A helical minibinder against an EthD domain-containing protein

The starting design is a 63-residue minibinder that lays its first two helices against an EthD domain-containing protein from Aspergillus nanangensis. All structures and binding outcomes here are computational estimates, and none has been measured.

Target sequence, possibly one domain of the protein: MAVRYLLLALSRPHSVSSTTWKKFYTQEHIRDMVSHDVVRKGALYEQFPNPLGRAPPDNKSFLAMYETDFARCLHTDEFASGVKTTSELFPRNGGPEDVADLEVRNYELVEIFNPKGVGSDLPPAPYLYEAEAEPADIEEFHRFYREDHAAMMSKHAGYRRTLHYRLATVEGSPQETPNPVLVIHEFNSFEDVGGPITWATMETPFAKKVLPRVKSMKTRTLKLV

Starting binder: MAEDLDTDAEMFRALMELSNAMNMTGEEFMDFMTALRSAPPEERGALLRAFYERLSRRRRRRR

Computed backbone of the complex, before any changes:
Amino acid sequence: MAVRYLLLALSRPHSVSSTTWKKFYTQEHIRDMVSHDVVRKGALYEQFPNPLGRAPPDNKSFLAMYETDFARCLHTDEFASGVKTTSELFPRNGGPEDVADLEVRNYELVEIFNPKGVGSDLPPAPYLYEAEAEPADIEEFHRFYREDHAAMMSKHAGYRRTLHYRLATVEGSPQETPNPVLVIHEFNSFEDVGGPITWATMETPFAKKVLPRVKSMKTRTLKLV
Amino acid sequence: MAEDLDTDAEMFRALMELSNAMNMTGEEFMDFMTALRSAPPEERGALLRAFYERLSRRRRRRR
Repeated sequence: MAVRYLLLALSRPHSVSSTTWKKFYTQEHIRDMVSHDVVRKGALYEQFPNPLGRAPPDNKSFLAMYETDFARCLHTDEFASGVKTTSELFPRNGGPEDVADLEVRNYELVEIFNPKGVGSDLPPAPYLYEAEAEPADIEEFHRFYREDHAAMMSKHAGYRRTLHYRLATVEGSPQETPNPVLVIHEFNSFEDVGGPITWATMETPFAKKVLPRVKSMKTRTLKLV
Repeated sequence: MAEDLDTDAEMFRALMELSNAMNMTGEEFMDFMTALRSAPPEERGALLRAFYERLSRRRRRRR
């Protein structure tokens, strides 16, 4: 059965090393969230190295994803009663917000595109192509994925499936509202991403109609930590 | 290093990382993609730096 909500957390550690940040998530926080039934599963992803060598100083290179039954899982009794908000890994037993810049969002699952017919209860994918968009026409953008783009993406050798989400709520007070559409493409391998198959997904008649009209777009390539 | 974007995959990943760092319109993404693929490999680094600078100026104006 498909899990209805996603907690997504972007982060940039500033007072601890990336190694410590990865340990916090993989050895403590994800386990804590799962064991207290806040989320069904979680994973930490890291962006691939920037080939330009020049990421902006405020770039959040980590992305945590949690599949959850709660629309706002951080505001549940399960979270409040069971999940530690501090760690001995951090200076002065601080919390993650003391050592990292965080941007946290709640999404609702709209549709799973599964042209290869893979199972529904899968471990975290090793690789993601993540896109966030403000389309000119949100329903047309969704139809583009359903009728054209997901099938084209499925031609990649490592492709698993595509998950289409809608922004529900944000935690805190971000300076800018995040884009309303989130799309996650899951992959078992990434060798042909960026090659001819990827370019073809953007060159169809439907893509040429829809993509140039997107008002805002942000994309990431990610590897499971 | 940035000027050694010799393969389609390297170009695509560089463009995606630029999109991650600086929001793009869909039109900008498609235009940068086209320009990058049309350029000789030795010019691609300079193009990406120009894209980054253009988007950085836009981002500063908004703030």

On the binder's first helix, F12 sits among target Y129, G194, T198, W199 and M202, while binder M16, S19 and N20 meet the target strand around T219. The second helix begins with backbone hydrogen bonds to target P212 and V214, then sets binder F29, M30, M33 and R37 against a mostly helical surface that includes target W199, M202, E203 and L211. The third helix reaches target L52 and D58. Each step mutates the best design so far, the baseline, and is compared with it.

The first step, F29A/R49A/R63M, ranks about level with the start and is not kept. Binder F29 gives up its packing against target M202 and M217, while positions 49 and 63 have no lasting contact before or after. A new contact between binder Y52 and target R54 may offset the lost ring.

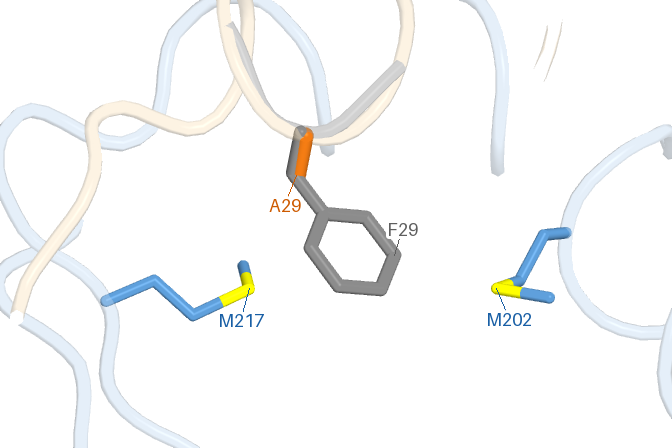
F29A beside target M202 and M217, with the old side chain gray, the new one orange and target residues blue. In every panel, a dashed line is a polar contact in that particular model; the description keeps to bonds found in a majority of the models.

A9P is predicted to weaken binding greatly. Binder A9 rests against target G194, and the variant cannot be placed reliably. Proline lacks an amide hydrogen and restricts the backbone, so it may distort the first helix where it approaches the target loop.

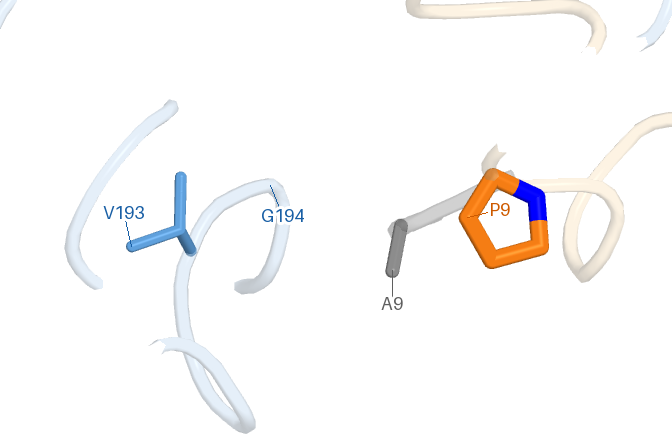
A9P, overlaid on the baseline pose, near target V193 and G194.

N23Q/M24K/L48F ranks far lower. In the baseline, binder loop residue N23 lies against target K218, binder M24 shares a backbone hydrogen bond with target M217, and third-helix L48 touches target L52. The variant has no dependable pose to show which mutation does the harm.

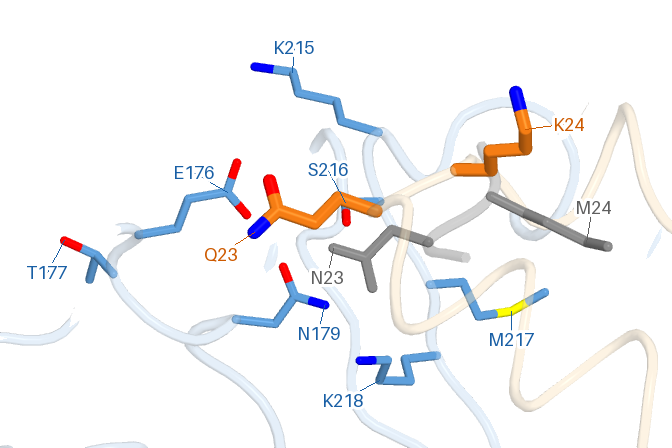
N23Q and M24K, overlaid on the baseline pose, near target E176 and K215 to K218.

E10G/M33K/R37K is predicted to strengthen binding and becomes the baseline. On the second helix, K33 retains the methionine's packing against target W199 and M202 and takes over the salt bridge to target E203 from position 37, where K37 still touches W199. Lysine plausibly suits this spot because its hydrocarbon stem covers nonpolar surface while its charged tip reaches the acid. Binder position 10 makes no persistent contact either way, and binder E17 and N20 lose hydrogen bonds to target Q47 and R220. The gain cannot be assigned to one mutation.

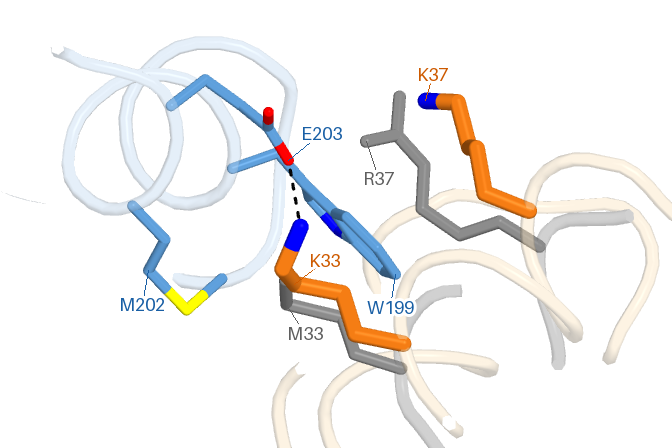
M33K and R37K with target W199, M202 and E203.

F12Y/N20A/E27W is far inferior by the score. It adds a hydroxyl within the largely nonpolar site around binder F12, removes the binder N20 amide that now bonds to the backbone of target T219, and puts a bulky ring near target P212. Any of these could matter, but the modelled placement is too uncertain to say.

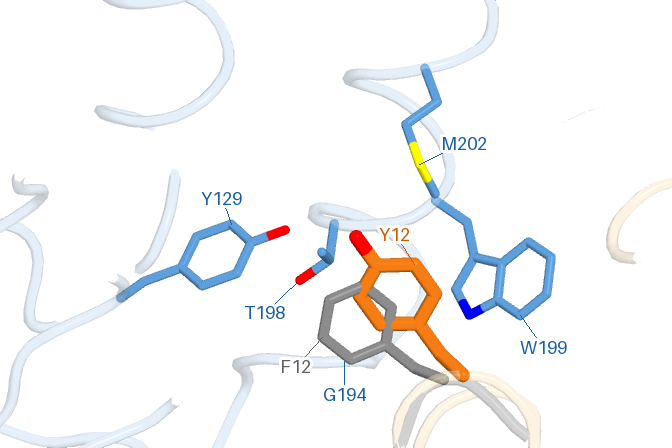
F12Y, overlaid on the baseline pose, among target Y129, G194, T198, W199 and M202.

S19A/N20D/K33Y is expected to hurt badly. Binder positions 19 and 20 lose their hydrogen bonds to the target backbone at M217 and T219, although D20 finds a hydrogen bond to target Q47 and a salt bridge to target R220. Binder Y33 keeps the packing but offers target E203 only a hydrogen bond. The new polar contacts apparently do not repay the losses.

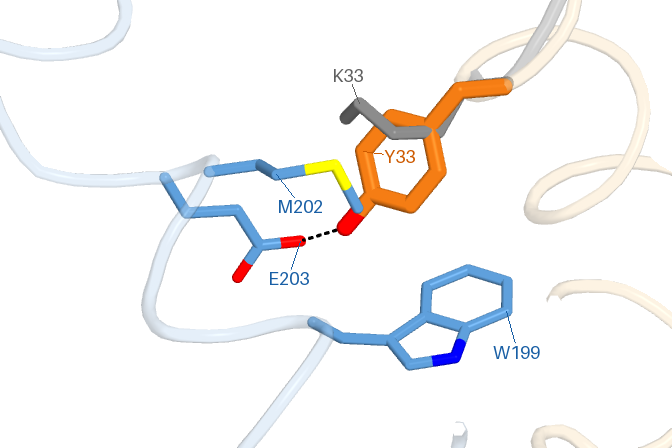
K33Y with target W199, M202 and E203.

On its own, K33L ranks lower. Leucine still covers target W199 and M202 but cannot pair with E203. The binder shifts, with its F12 leaving target Y129 and its L15 leaving target W199. Nonpolar packing thus seems to be only part of what lysine supplies.

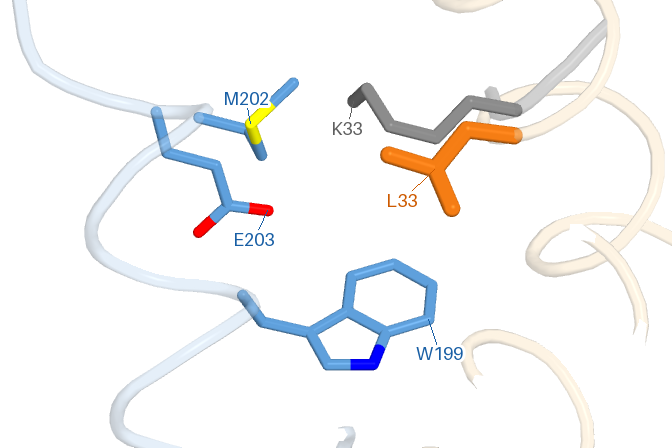
K33L with target W199, M202 and E203.

D4S/R13A/K33Y is predicted to weaken binding sharply. Binder position 4 stays clear of the target, and position 13 trades a glancing contact with target P49 for packing against P51. Binder Y33 lies on target W199 and M202 with no bond to E203. The missing salt bridge is a likely contributor, though this step does not isolate it.

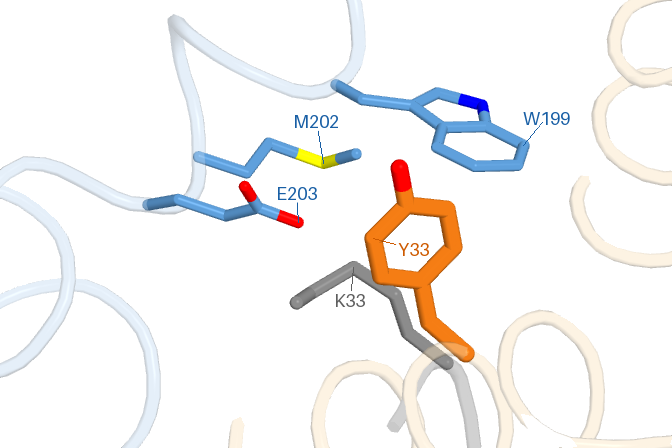
K33Y beside target W199, M202 and E203.

With F12V, the design ranks far lower. Valine still touches target G194, T198, W199 and M202 but no longer reaches Y129. The pose shifts, and binder D8 and L15 come away from target G195 and W199, respectively. The site probably needs the reach of the ring, and a beta-branched residue is also less comfortable in a helix.

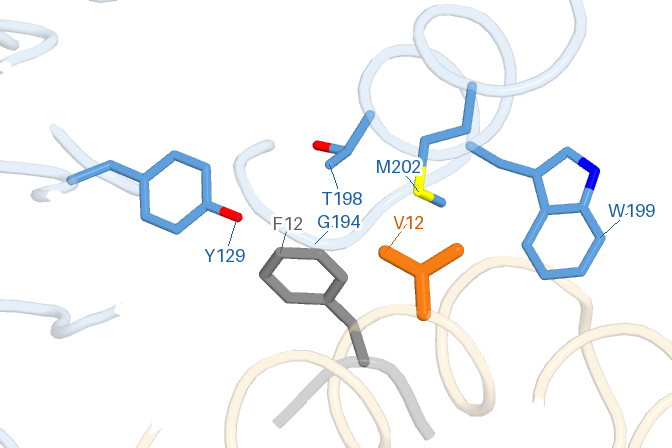
F12V among target Y129, G194, T198, W199 and M202.

E17D is superior by the score and is carried forward. On the first helix, E17 forms a salt bridge with target loop residue R54, whereas the shorter D17 simply packs against it. The negative charge remains near the arginine, but the contacts do not explain the improvement.

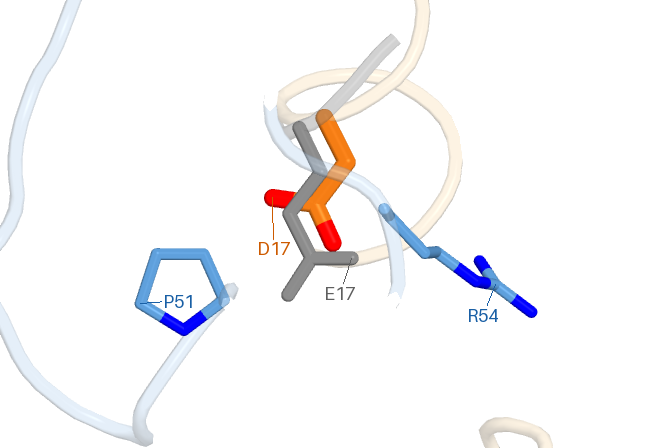
E17D with target P51 and R54.

L5V is expected to hurt considerably. L5, in the binder's N-terminal loop, has no regular partner, while V5 settles against target P51 and L52. The binder moves, and its D8 loses packing against target G195 and W199 along with a backbone hydrogen bond to W199. The new contact may come at the cost of a better seat for the first helix.

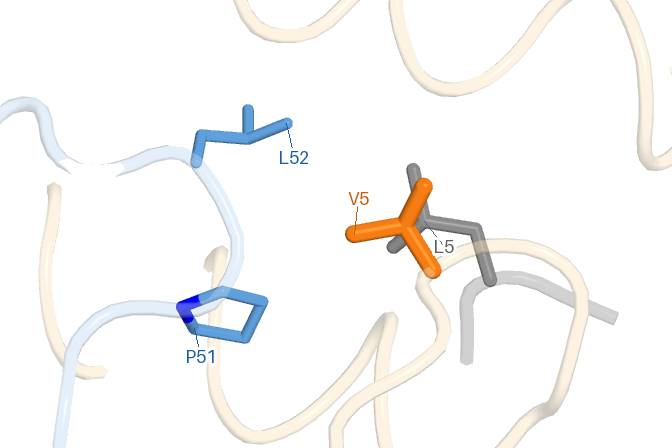
L5V near target P51 and L52, with the baseline binder overlaid on the new pose.

L5V/D6E/T34D is inferior by the score. Here binder V5 only grazes target P51 and L52, and binder E6 finds no partner, but the pose again shifts and binder D8 loses its packing. On the second helix, D34 brings a negative charge close to target E203, which is probably unfavorable, although the drop is smaller than with L5V alone.

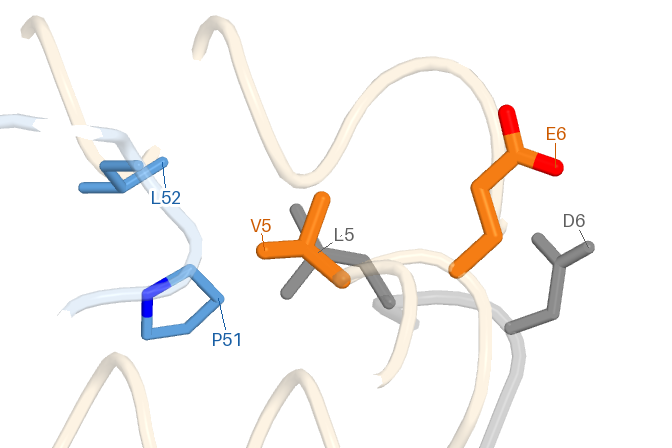
L5V and D6E near target P51 and L52, with the baseline binder overlaid on the new pose.

L5V/D6E/E27Q is predicted to weaken binding. Binder Q27 preserves the backbone hydrogen bond to target P212, and binder V5 touches target P51. Binder D8 once more parts from target G195 and W199, a loss shared by all three V5 variants and so a plausible common cause.

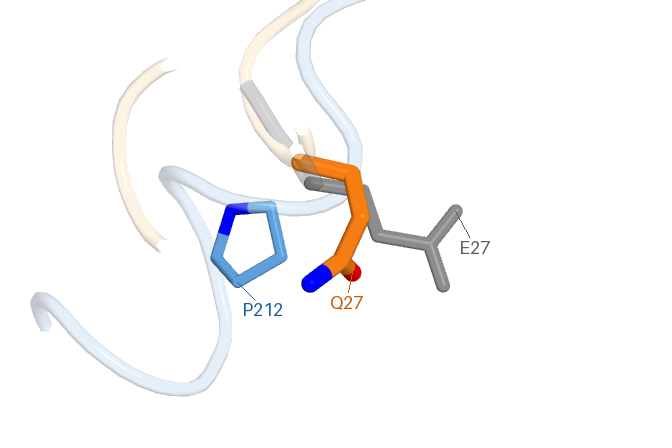
E27Q with target P212.

D6E alone leaves the ranking essentially unchanged, and the baseline stands. Neither acid engages the target from this binder loop, although binder M30 loses touch with target M202. This suggests that D6E is not the main liability in the preceding two steps.

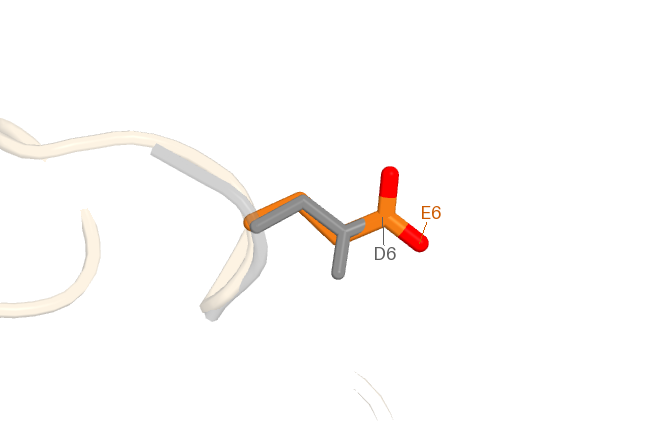
D6E, with no target residue close enough to be drawn.

A2H/G26M/K33N ranks far lower. No trustworthy pose emerges, so any explanation rests on the baseline. Binder A2 lies off the interface, but binder G26 bonds backbone to backbone with target V214, an approach that may leave no room for methionine. At binder position 33, asparagine has neither the length nor the charge of lysine.

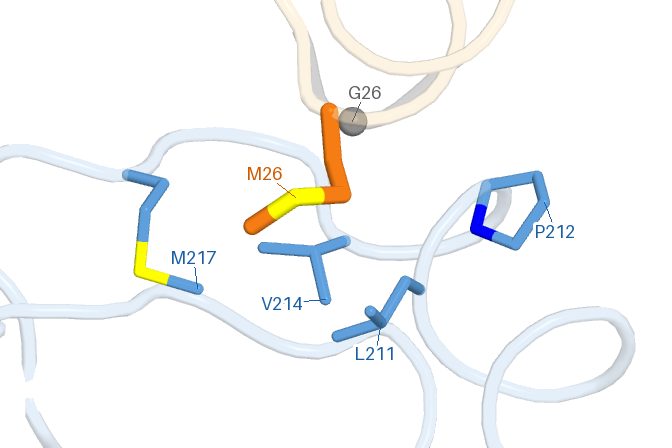
G26M, overlaid on the baseline pose, near target L211, P212, V214 and M217.

K33H is predicted to weaken binding substantially. Histidine keeps contact with target W199 and M202, but the salt bridge to E203 disappears. Shorter and mostly uncharged at neutral pH, it supports the inference from leucine that this position benefits from a positive charge on a long stem.

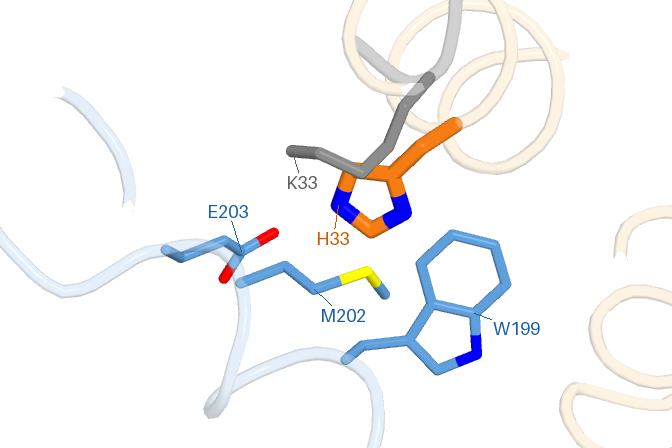
K33H with target W199, M202 and E203.

By the score, N20Q/A21E/K33L is far inferior. Binder Q20 exchanges the hydrogen bond to the target T219 backbone for one to target Q47 and leans on target R220, while binder E21 meets target P57. Binder L33 holds only target W199, and the shifted pose separates binder F12 from target Y129. The fall is steeper than for K33L alone, hinting at a cost from the other mutations, though the baselines differ.

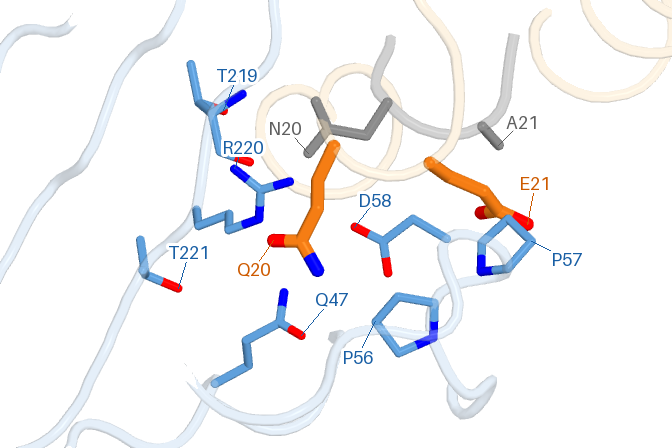
N20Q and A21E near target Q47, P57, T219 and R220.

A2D/A9F/E27A is expected to make little difference and is not adopted. Binder F9 spreads over target D192 to G195 while retaining the backbone hydrogen bond to G194, and binder A27 retains its own to target P212. Binder position 2 remains free. The added packing may be balanced by losses elsewhere, as binder M16 leaves target T221 and binder M30 leaves target M202.

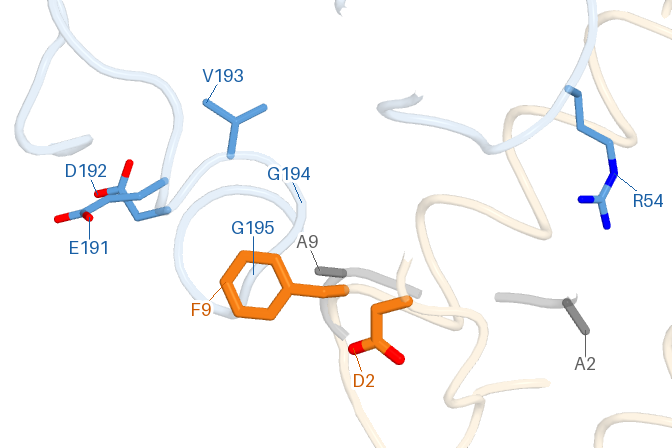
A9F and A2D with target R54 and E191 to G195.

The best design overall carries E10G/E17D/M33K/R37K. It ranks far higher than the start, and its interface is predicted with confidence.

Final binder: MAEDLDTDAGMFRALMDLSNAMNMTGEEFMDFKTALKSAPPEERGALLRAFYERLSRRRRRRR

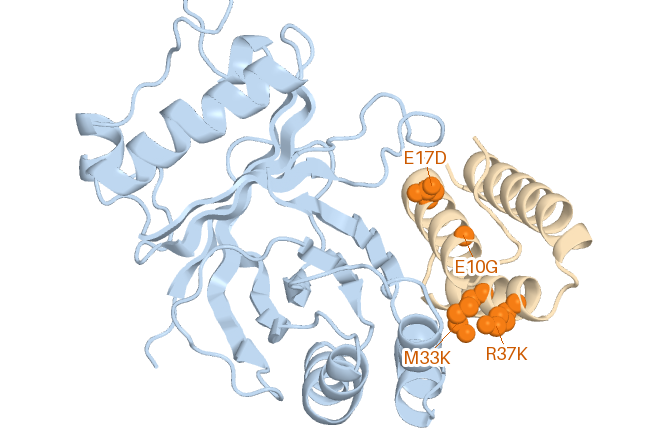
The whole final complex, with the target pale blue, the binder pale orange and side chains that differ from the start as orange spheres.

The predictions favor a binder that surrounds target W199 and M202. Binder D8, M11, L15 and K37 lie against the tryptophan, binder F29 and M30 against the methionine, and binder F12 and K33 against both. The clearest preferences are for phenylalanine at 12, large enough to reach target Y129, and lysine at 33, which combines packing with a salt bridge to target E203. Aspartate is preferred to glutamate at binder position 17, beside target R54. Backbone hydrogen bonds from binder positions 9, 26 and 27 and the amide of N20 flank this core. Positions 9 and 27 appear to accept some other side chains, while G26 and N20 are safest retained, although they are changed only in combination.

The predictions disfavor valine at binder position 12, uncharged replacements for K33, proline at 9 and valine at 5, and perhaps an acid near target E203. Extra contacts with the target loop around P51 repeatedly accompany lower ranks when the first helix also loses part of its hold on target G195 and W199.